User: What is the target, and where does the binder sit?

Model: The target is a retrotransposon gag domain-containing protein, possibly just one domain of it. The site is mostly helical, with exposed hydrophobic side chains among charged and polar ones, bordered by loops.

User: Here is the target: MEHAPKMDWTTDNPAESFKLFSQRIELYFKAKKVPTAEQTTHILLQVGEEGLRRYNSWTLTDDDEQTPAAILKRFREQLEPSENFRVARLKLMAFRQGPSESLDNFVNKCKLQAIKCDFSTEETNERIIELIIANTTDADYQKNLLSQKQVA

Here is the starting minibinder: MSEEEEEEREREIRELEELKNRLLRLIERVKRKLRRSRLSRREREEALERLEAAATLPNDLFESFKRGVLSYEKAKRIFERLIKVYEAEA

How do they meet?

Model: The binder uses helix 2, helix 3 and the loop between them. All structures and changes in binding here are computed, not measured. Each step alters the template, meaning the best design so far.

User: Is it correct to say that D60→E outperforms the template?

Model: Yes, it is predicted to bind better. In binder helix 2, either acid only grazes target L45, though binder L57 now packs against that leucine. Glutamate generally suits helices better than aspartate, which may help. This becomes the template.

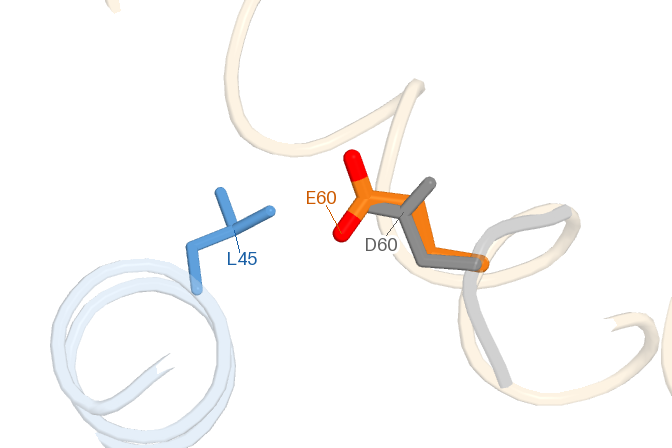
D60→E beside target L45, with the old side chain gray, the new one orange and the target blue. These views use one predicted model apiece and draw its polar contacts as dashes; the description keeps to bonds found in a majority of the models.

User: What is the expected affinity change for K20→R/S64→V/S71→E?

Model: None to speak of. The pose shifts, and valine in helix 2 packs on target L45 and L52, where serine only brushed L52. The loop glutamate loses a hydrogen bond to target N56, and helix 2 loses contacts elsewhere, so gains and losses may cancel. Binder position 20 makes no lasting contact. The template stays.

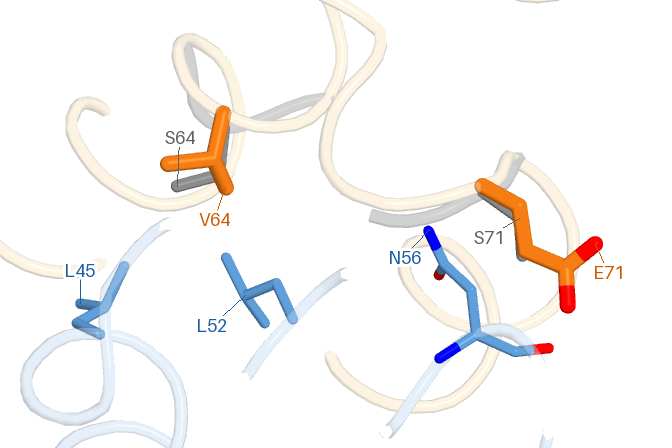
S64→V and S71→E near target L45, L52 and N56, with the old binder overlaid on the new pose.

User: In the model, does I78→L/R81→T/V85→H tighten or loosen the complex?

Model: It tightens the modelled complex. All three lie in helix 3. Leucine packs on target L44, whereas isoleucine lay against target Y55. Threonine gives up arginine's salt bridge to target E65, and histidine adds target P35 to the existing A37 contact. The pose also shifts, so no single replacement can take the credit yet. This is the new template.

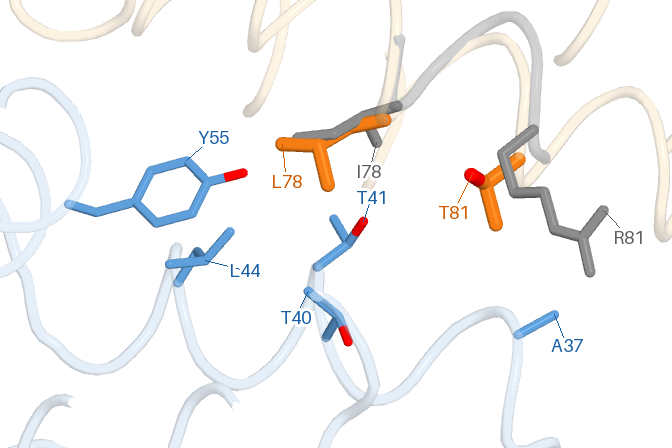
I78→L and R81→T near target A37, L44 and Y55, with the old binder overlaid on the new pose.

User: Does E4→G/S71→E/E80→R undermine what the template does well?

Model: No, it keeps pace in the prediction. Binder positions 4 and 80 have no stable contact with the target. Glutamate 71 keeps the backbone hydrogen bond to target N56 and replaces serine's other bond with packing. The template is unchanged.

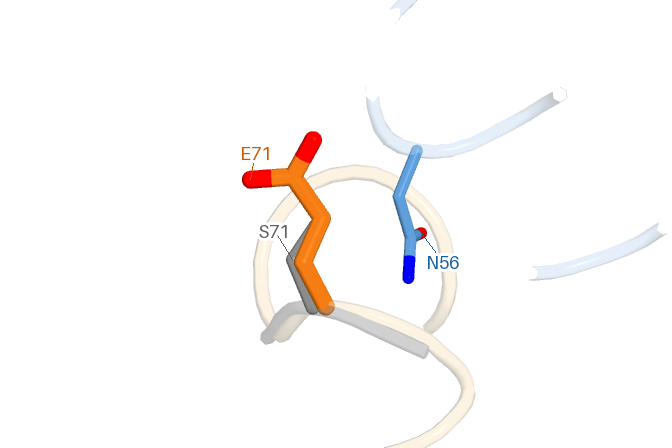
S71→E beside target N56.

User: Does A54→G/V69→G/Y86→R hurt binding?

Model: No, predicted binding is essentially unchanged. Glycine 69 loses valine's packing on target E49 and L52, but its backbone bonds to target N56. Arginine 86 trades tyrosine's hydrogen bond and packing with target E38 for a salt bridge, while binder position 54 still only skims E38. These exchanges may balance, and none is kept.

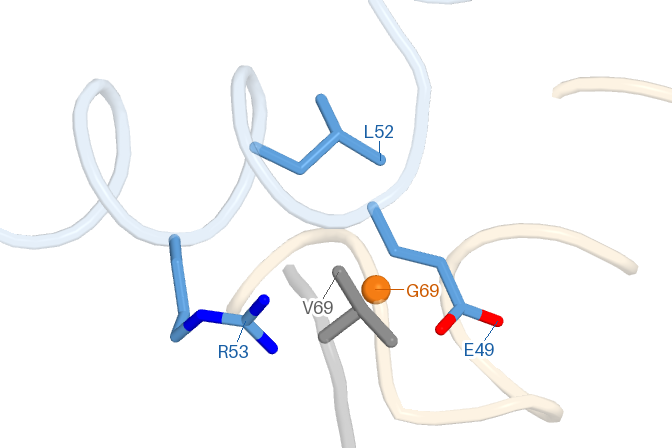
V69→G near target E49, L52 and R53.

User: Does S71→E alone outperform the template?

Model: No, its predicted performance is on par. The backbone bond to target N56 survives, and binder V69 adds another. Serine's hydroxyl therefore seems dispensable, though the template retains it.

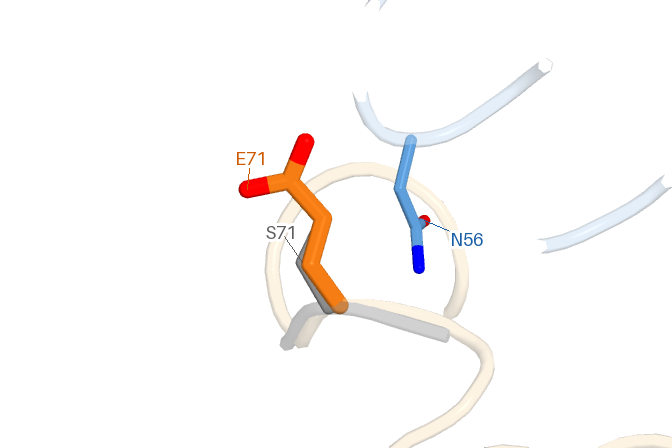
S71→E alone, next to target N56.

User: What affinity change is expected for E10→A/V69→E/S71→E?

Model: Hardly any. Glutamate 69 preserves valine's packing but puts a negative charge near target E49, which loses its salt bridge to binder R67. New links, from the backbone at 69 to target N56 and from binder R50 to target E38, may compensate. Glutamate 71 behaves as before, and binder position 10 lies outside the interface. The template stands.

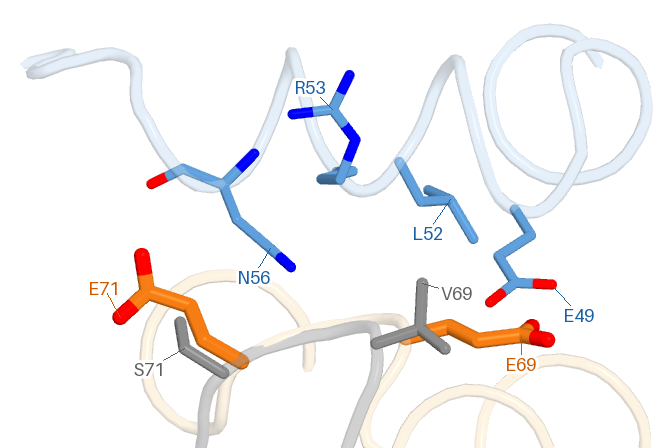
V69→E and S71→E near target E49, L52, R53 and N56.

User: Does L70→F tighten or loosen the modelled complex?

Model: It loosens it. The loop leucine packs on target Y55, and phenylalanine also reaches target L44 and L52. However, binder L61 and L82 lose their packing on target T41, and binder S71 loses a hydrogen bond to target N56. The larger ring may be prying neighbouring contacts apart, so leucine stays.

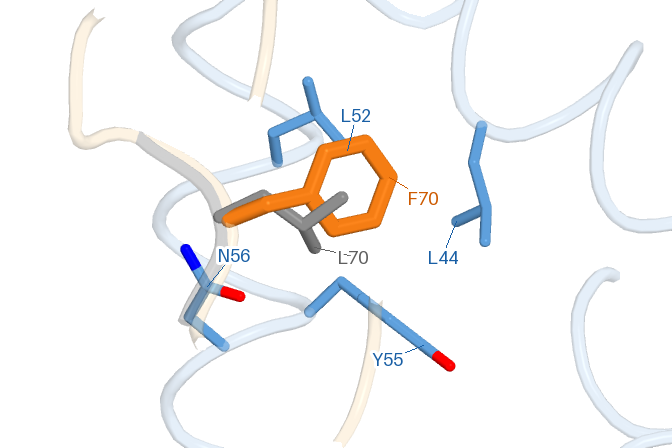
L70→F among target L44, L52, Y55 and N56.

User: Does E46→D undermine the template?

Model: No, it is predicted to hold level. This helix 2 position keeps its charge, and neither acid holds a contact with the target. Nothing carries forward.

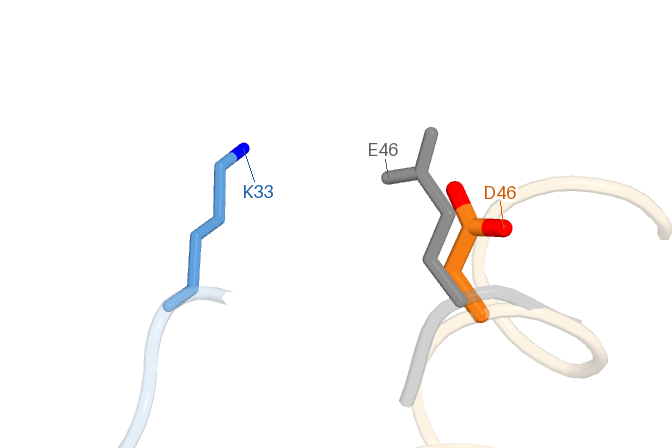
E46→D with target K33.

User: Does R50→L/A53→E/L82→F hurt binding?

Model: Yes, predicted binding falls sharply. In helix 2, leucine 50 packs on target V34 and P35 instead of K33, and glutamate 53 gains a hydrogen bond to target Y28. In helix 3, phenylalanine meets target E38 and T41, just as leucine did, while binder L57 loses target E38. Crowding is possible, but the contacts do not explain so large a drop. All three are discarded.

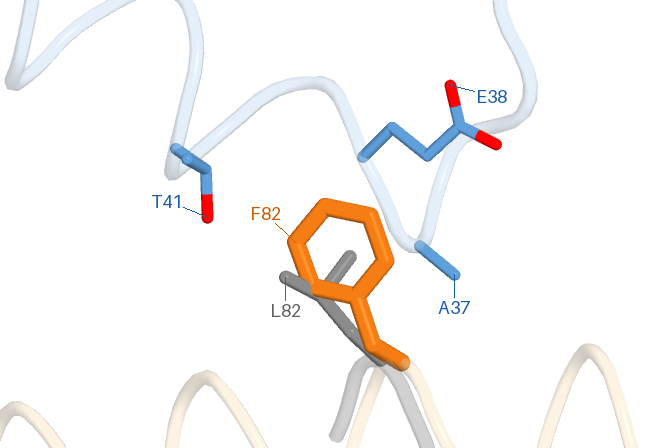
L82→F near target A37, E38 and T41.

User: Is it correct that L78→I outperforms the template?

Model: No, it is predicted to underperform. Leucine packs on target L44, while isoleucine only brushes target T41, L44 and Y55. Branching nearer the backbone probably fits this spot less well. Leucine stays, and this reversal suggests it contributed to the earlier helix 3 gain.

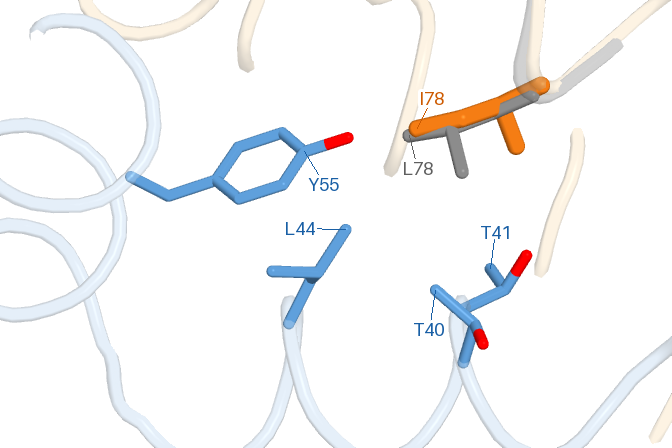
L78→I near target T40, T41, L44 and Y55.

User: What is the expected affinity change for V69→E alone?

Model: Nothing appreciable. Glutamate keeps the packing on target E49 and L52 and adds a backbone bond to target N56. That may offset the like charge near target E49 and the lost polar contacts, including the salt bridge from binder R67. The template keeps valine.

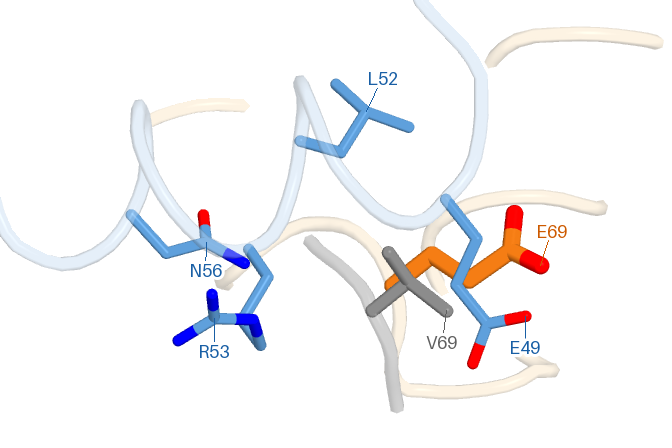
V69→E near target E49, L52, R53 and N56.

User: In the model, does R29→E tighten or loosen the complex?

Model: Neither. The charge reverses on helix 1, but neither side chain engages the target, which probably explains the indifference. The template remains.

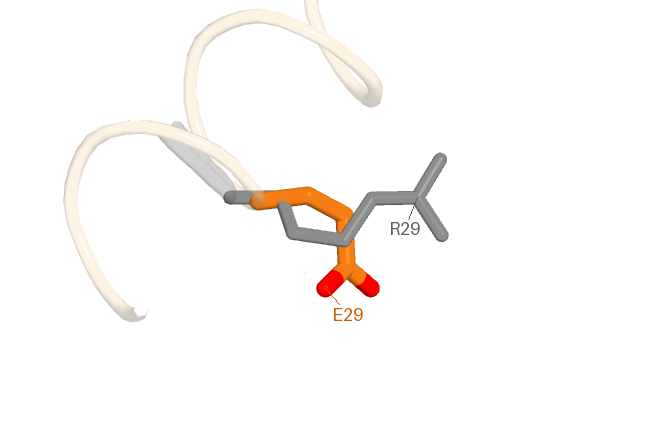
R29→E, with no target residue close enough to draw.

User: Does E4→G/V69→E/Y86→R undermine the template's strengths?

Model: No, it keeps up in the prediction. Glutamate 69 again sits near target E49, at the cost of binder R67's salt bridge, while arginine 86 forms one with target E38. Binder position 4 stays out of contact. Combining these tolerated replacements brings no gain, so the template holds.

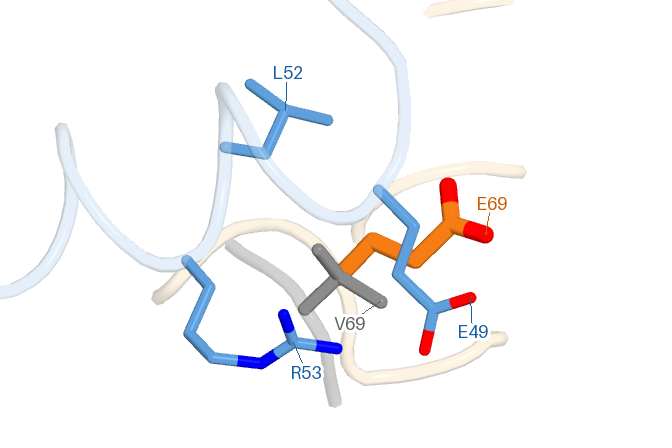
V69→E near target E49, L52 and R53.

User: Does R50→D/R77→L/L82→N hurt binding?

Model: Yes, the predicted loss is large. Aspartate 50 gains a salt bridge to target K32. Leucine 77 still packs on target Q66, but lacks arginine's salt bridge to target D63 and its hydrogen bonds to target Q66 and the L60 backbone. Asparagine 82 swaps packing on target E38 and T41 for a hydrogen bond to T41. Losing that polar network and hydrophobic packing plausibly matters, though the effects cannot be separated. The template is kept.

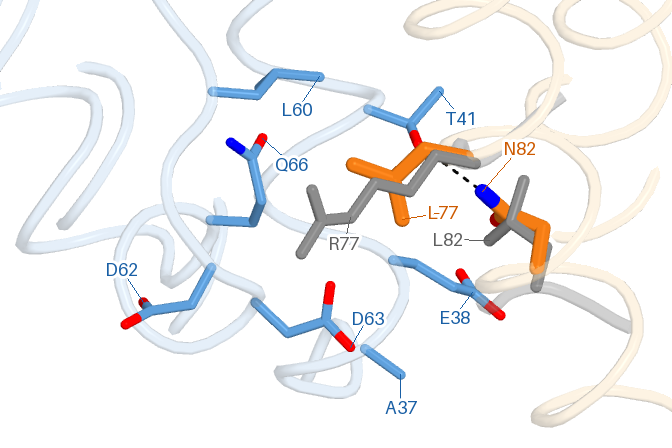
R77→L and L82→N near target E38, T41, L60, D63 and Q66.

User: Which design is best overall?

Model: The one carrying D60→E/I78→L/R81→T/V85→H, which has a confidently modelled interface and is predicted to bind better than the start: MSEEEEEEREREIRELEELKNRLLRLIERVKRKLRRSRLSRREREEALERLEAAATLPNELFESFKRGVLSYEKAKRLFETLIKHYEAEA

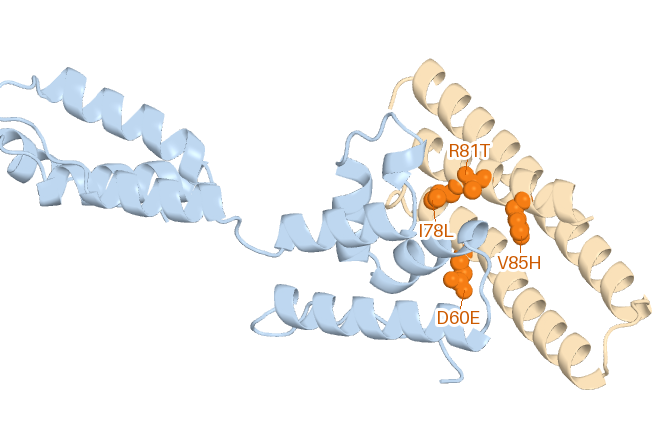
The final complex, with the target pale blue, the binder pale orange and the changed side chains as orange spheres.

User: What does this target want from a binder?

Model: The predictions favor medium-sized hydrophobic side chains at the centre: binder L78 against target L44, L70 against Y55, and L57, L61 and L82 around T41. They also favor glutamate over aspartate at binder position 60, beside target L45.

Around that centre, the best model has binder K74 and the S71 backbone bonding to target N56, binder R77 reaching target D63 and Q66, and binder H85 resting on target P35 and A37. Binder positions 69, 71 and 86 appear tolerant, as do the helix 1 positions tried.

The predictions argue against phenylalanine at binder position 70 and isoleucine at 78. Binder R50, R77 and L82 are best kept too, although they change only in combinations. Added contacts alone do not ensure better predicted binding; shape and the effect on neighbours seem to count for more.